# A minibinder interface with an HTH hxlR-type domain-containing protein

The starting design is a 75-residue helical minibinder that rests its first helix against a largely helical surface of a bacterial HTH hxlR-type domain-containing protein. All structures and binding outcomes described here are computed, and none has been measured.

Target sequence: MEQQIFEEKINRFNKEMPDYCPITYSMQIIGSKWKIPILWKLMLEDGQHYNHLKRMVGNITNTMLTKSLRELEDDKLLVRHDDGTVPPSVTYHLTDLGKELVYTMDGLFDWGQKIHKNR

Starting binder sequence: SARFERERRFLRMLAKSWRFDAKEGSRDFRDAEEALRLLEPGDEEGVLAHLRRVLPNASSQVRPMIRNQLRILEQ

Predicted complex (target, then binder):
Amino acid sequence: MEQQIFEEKINRFNKEMPDYCPITYSMQIIGSKWKIPILWKLMLEDGQHYNHLKRMVGNITNTMLTKSLRELEDDKLLVRHDDGTVPPSVTYHLTDLGKELVYTMDGLFDWGQKIHKNR
Amino acid sequence: SARFERERRFLRMLAKSWRFDAKEGSRDFRDAEEALRLLEPGDEEGVLAHLRRVLPNASSQVRPMIRNQLRILEQ
């Protein structure tokens, strides 16, 4: 079902844009300032509460973190877990898709570290 | 093991971030570098022994990461 829908989208892109670049498509999903940093911090420590994650990411406002988390959840890259307690205990966890994305960032990390050293 | 191989790439990324956050010359820096050295050839037993050695003296910032990885790898 989801696989069939996904395949139809890929076929449409190939037909309409023969020189389609998967990097360009990926940037439409992850190109905001905060999405990759949030996913990276969850890779380091999965299952963080909101305020802990805010501190780990650093220099992000509540408004922007809330927006970014919603978008990441909509993108299926993380899930929000509410344990049903009172008061609620809410944590954020990478999905398998989110882990796949973060695994691709290994090279970006090396490049970023190299650029940081040259400054 | 198959579990170690699936986690090896993740562990390498964790260790690189650990080293980057550490002050050069510090214990955290050296411990992260040793983890990376052991991960390169895929020395599973060496990685596990190293993480167990580091855990008791790990900083509060690093300890949860190490504890979680040991829990995953030792299941």

Binder M13 sits at the centre of the interface, against target W40, M43, V102, Y103 and D106. Around it, binder R9, F10 and L14 cover a patch formed by target M43, L44 and Y103. Binder R12 forms a salt bridge with target D106, and binder K16 pairs with both D106 and D110. Further along the helix, binder F20 lies on target F109 and Q113.

Each trial mutates the incumbent, meaning the best design so far. Mutated residues always belong to the binder.

## Helix 1 beside target W40 and F109

Trial 1 makes S17->Q, replacing a serine that only grazes target W40, L44 and F109. Our model suggests that the mutation enhances recognition of the target, and it is carried forward. Q17 hydrogen-bonds to W40 and rests against L44 and F109, so the longer side chain probably spans a gap that serine leaves open.

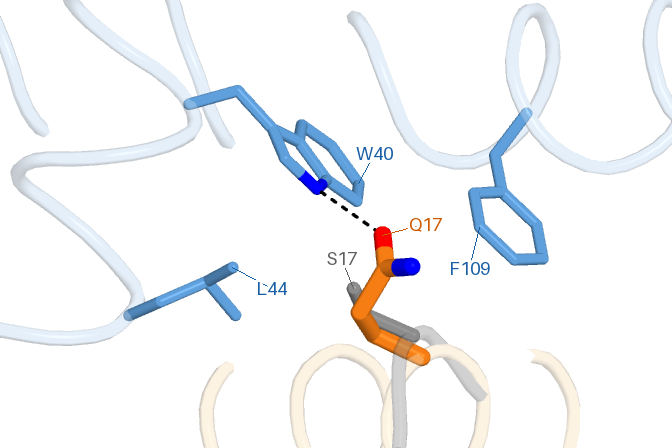
S17->Q beside target W40, L44 and F109, with the old side chain in gray, the new one in orange and target residues in blue. Each close-up shows one of several predicted models, with close polar atoms joined by dashes; the discussion ignores those that don't recur across predictions.

Trial 2 makes F20->D, removing the ring that lies on target F109 and Q113. When aspartate is introduced, the predicted complex is far weaker. No reliable pose emerges, so new contacts cannot be assigned. A carboxylate may be poorly tolerated beside an aromatic ring and near the target's acidic residues.

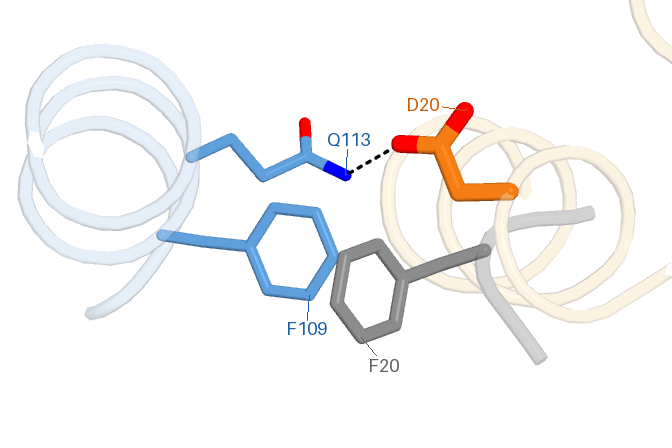
F20->D with target F109 and Q113.

Trial 3, Q17->N, shortens the amide side chain that bonds to target W40 and touches L44 and F109. Predicted affinity is diminished versus the incumbent. N17 keeps all these partners, but binder M65 loses contact with target L44. Making the same hydrogen bond with a shorter arm may shift how the binder sits.

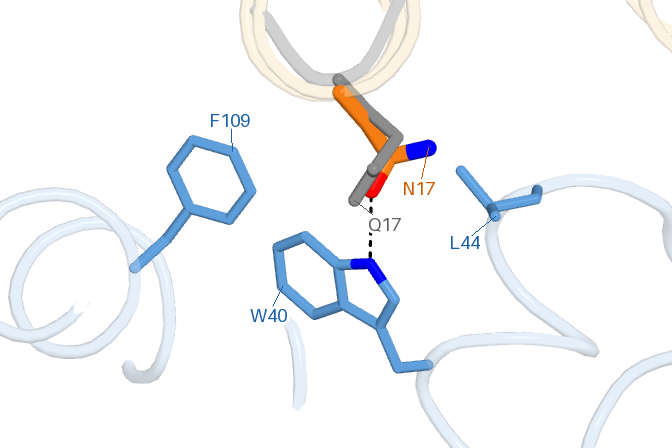
Q17->N with target W40, L44 and F109.

Trial 4, Q17->F, puts an aromatic ring in place of the same glutamine at target W40. Carrying it, the binder is expected to attach less firmly. F17 touches W40 and F109 but gives up the hydrogen bond and L44. Binder L14 gains target W40, while binder M13 and L14 leave target M43, and binder F10 leaves target K99. The ring appears to unsettle neighbouring packing.

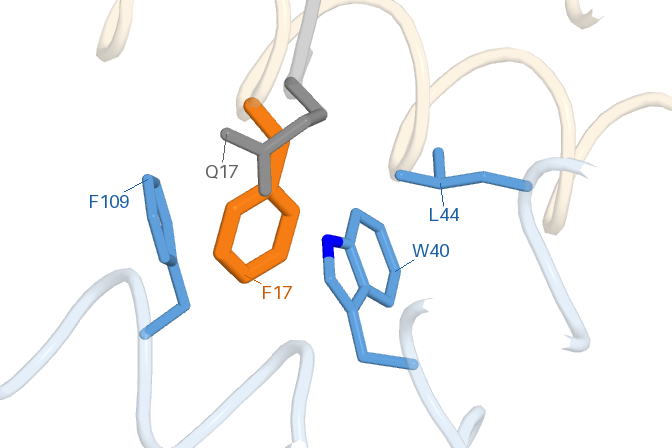
Q17->F with target W40, L44 and F109.

## Helix 1 across the hydrophobic patch and its acidic border

Trial 5 combines F10->M and L14->F. Beforehand, F10 touches target M43, K99 and Y103, and L14 touches target M43 and L44. The pair is computed to be strongly affinity-enhancing, and both mutations enter the incumbent. M10 keeps the same partners, F14 touches only L44, and binder N68 on helix 4 gains a hydrogen bond to the L44 backbone. Repacking may seat helix 4 better, although this trial cannot divide the credit between the mutations.

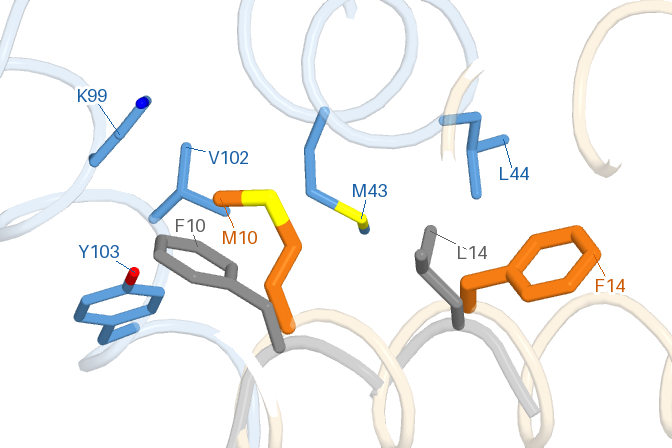
F10->M and L14->F with target M43, L44, K99, V102 and Y103.

Trial 6 pairs F14->I, at the contact with target L44, and K16->E, at the salt bridges to target D106 and D110. Our model suggests that together they greatly hinder recognition. I14 touches target W40 and L44, while E16 retains target F109 but loses both salt bridges, and several nearby contacts rearrange. An acid facing the aspartates is a plausible cause, though neither mutation is isolated here.

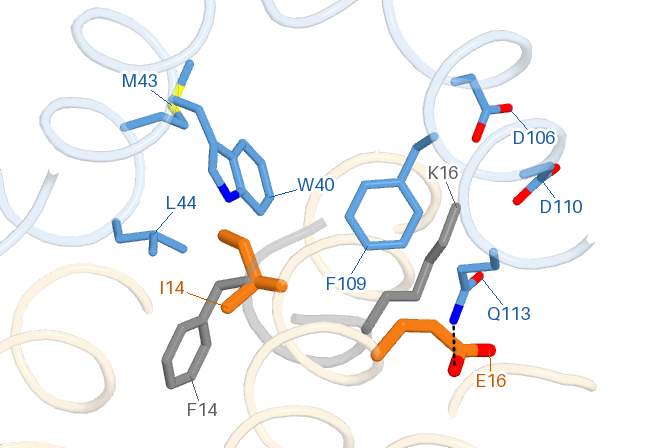
K16->E and F14->I with target W40, M43, L44, D106, F109, D110 and Q113.

Trial 7, R9->E, reverses the charge of a residue that leans on target Y103. With glutamate introduced, the modelled complex is about as tight as before, and the incumbent stands. E9 still leans on Y103, and binder M10 picks up target V102. The contact at position 9 seems to depend little on charge.

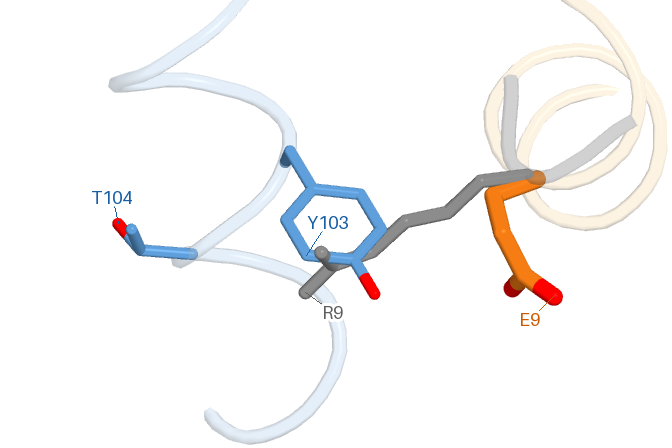
R9->E with target Y103 and T104.

Trial 8, F14->L, restores the starting residue where phenylalanine touches target L44. Computed affinity falls below that of the incumbent. L14 reaches both M43 and L44, while binder N68 gains a hydrogen bond to the target M43 backbone and loses its packing against target E45. These contacts do not clearly explain the loss, but the reversion indicates that L14->F contributes to the gain in trial 5.

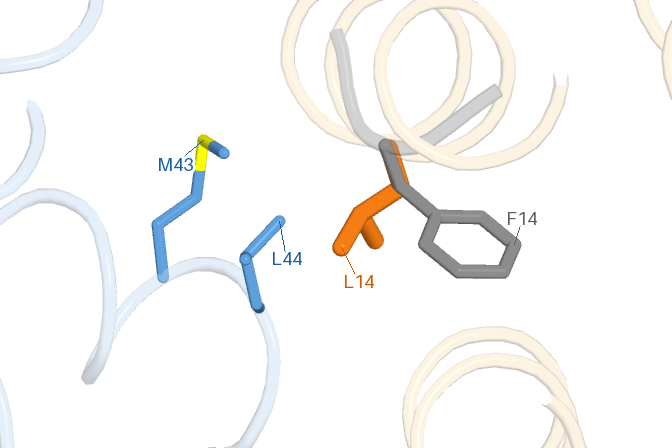
F14->L with target M43 and L44.

Trial 9, K16->R, keeps the positive charge that pairs with target D106 and D110 beside F109. Carrying arginine, the binder is predicted to hold less firmly. Both salt bridges persist, yet binder F20 loses target F109 and binder N68 loses its bond to the target L44 backbone. The bulkier guanidinium group may satisfy the aspartates at a cost to the fit elsewhere.

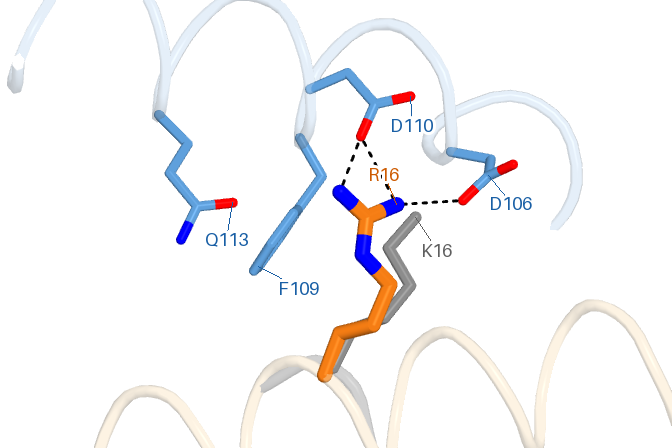
K16->R with target D106, F109, D110 and Q113.

Trial 10, F20->R, exchanges the ring on target F109 and Q113 for a long cationic side chain. The mutation is modelled as affinity-reducing. R20 stays on F109 but no longer meets Q113. Taken with the aspartate variant, this suggests that charge of either sign suits the site poorly.

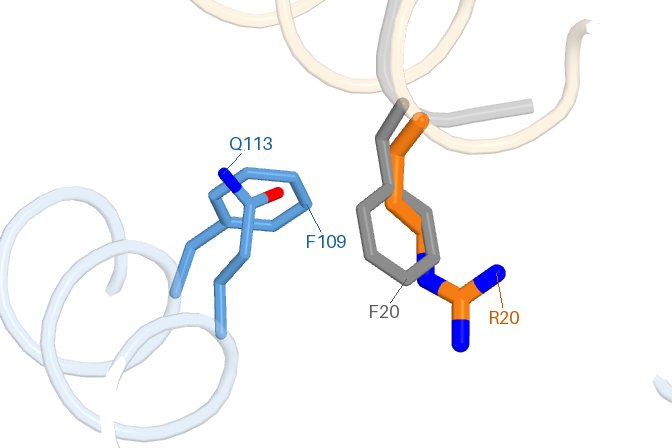
F20->R with target F109 and Q113.

## Helix 4 at the target loop, and helix 1 at target Y103

Trial 11, N68->D, alters a residue that hydrogen-bonds to the backbone of target L44 and D46 and rests on E45. Our model suggests that it hinders recognition. D68 keeps only the bond to D46. Aspartate lacks the amide's hydrogen-bond donor and brings negative charge to an acidic loop, and either could account for the loss.

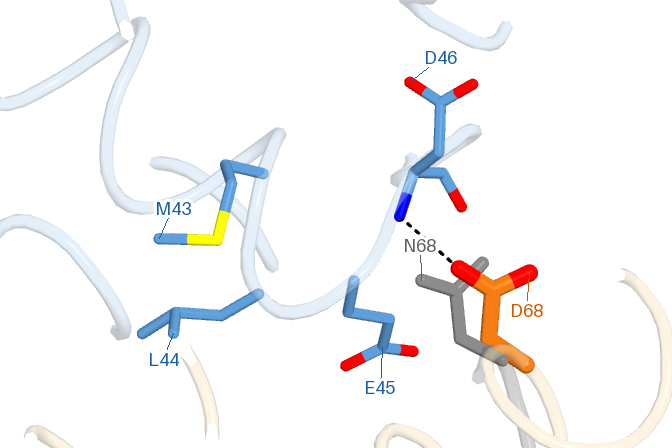
N68->D with target M43, L44, E45 and D46.

Trial 12 combines R6->L and M13->Y. R6 merely brushes target Y103, whereas M13 nestles among target W40, M43, V102, Y103 and D106. When both are introduced, the predicted complex is much weaker, and the binder cannot be placed with confidence. A rigid tyrosine probably overfills the methionine site, although a contribution from position 6 is not excluded.

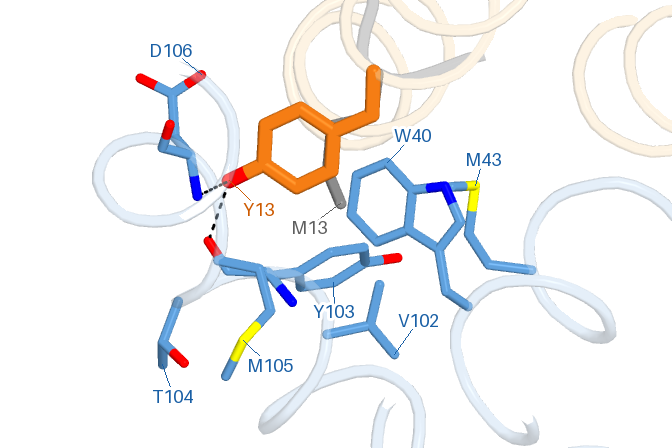
M13->Y with target W40, M43, V102, Y103, T104, M105 and D106.

Trial 13 makes R9->P, at the contact with target Y103, together with M13->A in the same central site. Predicted affinity is diminished relative to the incumbent. P9 has no persistent target contact, and A13 reaches only target W40 and M43. Lost packing and distortion of the helix by proline are both plausible causes, and the trial does not separate them.

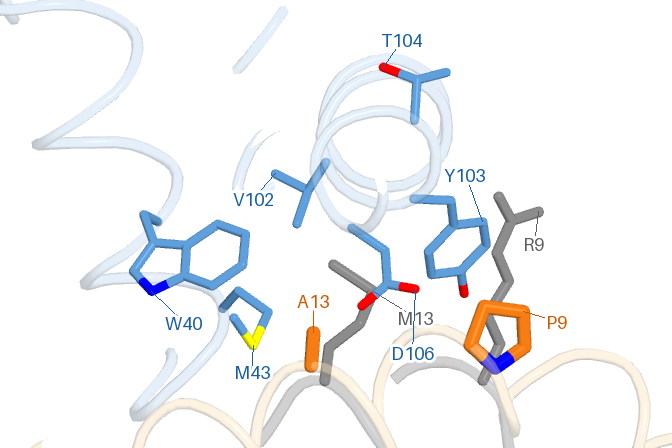
M13->A and R9->P with target W40, M43, V102, Y103, T104 and D106.

Trial 14, M65->L, changes a helix 4 residue lying against target L44 and M56. With leucine, the binder is expected to attach less firmly. L65 keeps L44 but trades M56 for E45. The shorter, branched side chain may lack the reach to join the two hydrophobic partners.

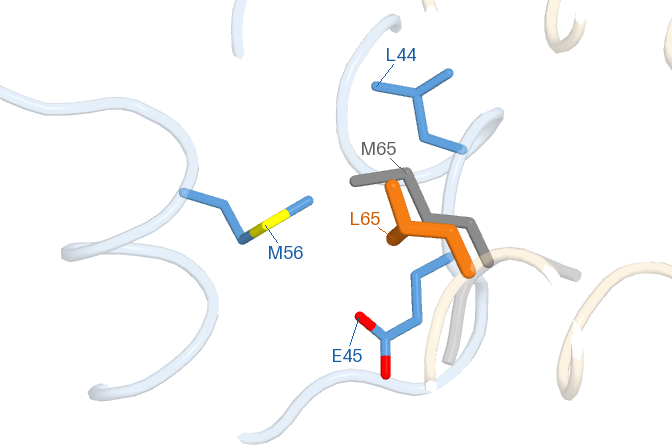
M65->L with target L44, E45 and M56.

Trial 15 combines R6->I, at the fringe of target Y103, with M10->F, where methionine touches target M43, K99 and Y103. The pair is computed to be roughly affinity-neutral and is not carried forward. I6 makes no stable contact, and F10 has the same partners as methionine. Unless the mutations offset each other, position 10 accepts either hydrophobic residue.

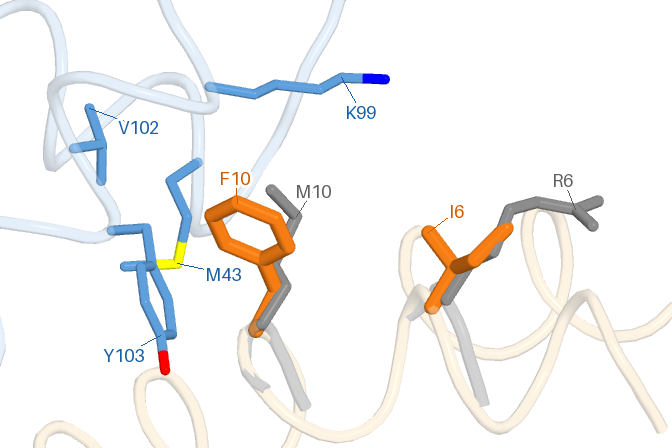
M10->F and R6->I with target M43, K99, V102 and Y103.

Trial 16, P64->Y, enlarges a residue that scarcely reaches target E45. Our model suggests that it severely hinders recognition. Y64 lies against E45 and hydrogen-bonds to it, but binder N68 loses both its E45 contact and its bond to the target L44 backbone. The tyrosine appears to displace interactions worth more than those it adds.

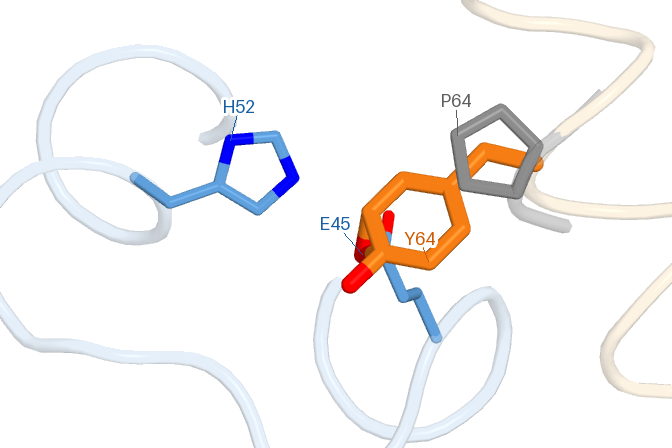
P64->Y with target E45 and H52.

Trial 17, N68->E, replaces the amide that bonds to the backbone of target L44 and D46 with a longer acid. Once glutamate is introduced, the modelled complex is weaker. E68 makes neither bond and sits close to the negative charge of D46. As with aspartate, repulsion and the missing donor are likely explanations.

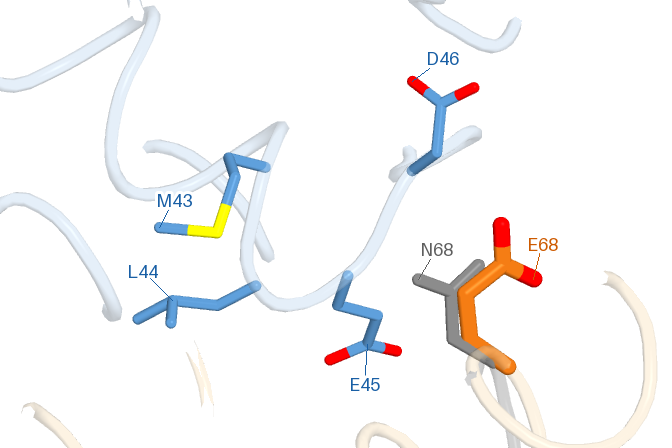
N68->E with target M43, L44, E45 and D46.

## Helix 1 at target L44 and Q113

Trial 18 makes F14->I alone, at the contact with target L44. Predicted affinity improves over the incumbent, and the mutation is kept. I14 touches both M43 and L44. On helix 4, binder N68 gains a bond to the target M43 backbone and contact with L44, and binder R71 forms a salt bridge with target D46. Since leucine reaches the same partners yet fares worse, the benefit probably reflects how isoleucine's shape lets helix 4 settle. The result also points to K16->E as the liability in trial 6.

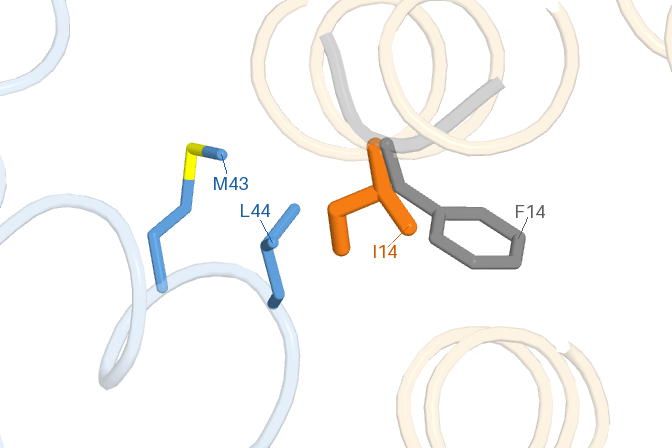
F14->I with target M43 and L44.

Trial 19, F20->S, substitutes a small polar residue for the ring on target F109 and Q113. Carrying serine, the binder is predicted to attach about as firmly, and the incumbent is unchanged. S20 hydrogen-bonds to Q113, which may compensate for the lost packing. An aromatic ring thus seems dispensable here.

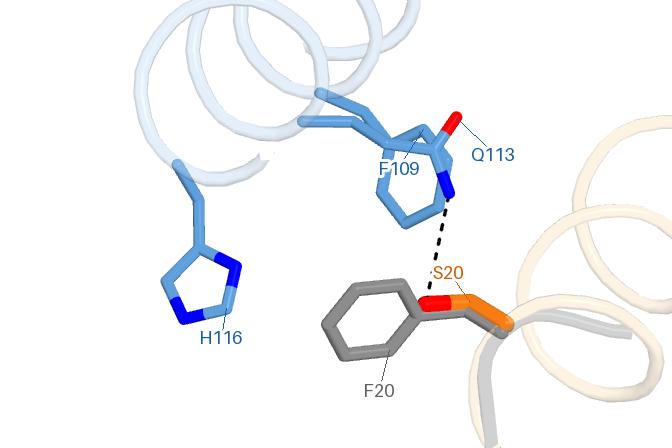
F20->S with target F109, Q113 and H116.

## The whole interface

The best design is the trial 18 variant, which differs from the start by F10->M, L14->I and S17->Q. It is predicted to bind far better than the starting design, and its interface is modelled with confidence.

Final binder sequence: SARFERERRMLRMIAKQWRFDAKEGSRDFRDAEEALRLLEPGDEEGVLAHLRRVLPNASSQVRPMIRNQLRILEQ

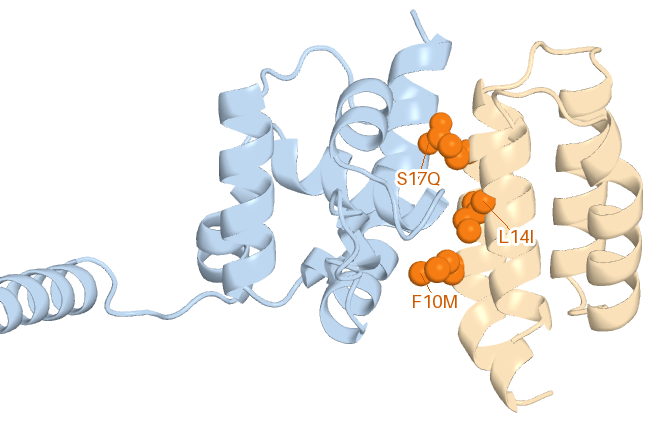
The final complex, with the target in pale blue, the binder in pale orange and side chains that differ from the start as orange spheres.

The predictions favor a first helix that covers target W40, M43, L44 and Y103 with well-fitted hydrophobic side chains: methionine at binder position 13, isoleucine ahead of phenylalanine and leucine at 14, and methionine or probably phenylalanine at 10. Beside these, they favor glutamine at 17 to hydrogen-bond with target W40, and lysine at 16 to pair with target D106 and D110. On helix 4, they favor methionine at 65 against target L44 and asparagine at 68 against the target backbone. Binder position 9 tolerates either charge, and position 20 accepts phenylalanine or serine.

The predictions disfavor acids at binder positions 16 and 68, which face acidic parts of the target, as well as charged residues at 20 and aromatic bulk at 17 or 64. Tyrosine or alanine at 13 and proline at 9 are also suspect, although each is tested only in a pair. Even conservative exchanges at 16, 17 and 65 lower predicted affinity, so this target appears to select side-chain length and shape as well as chemistry.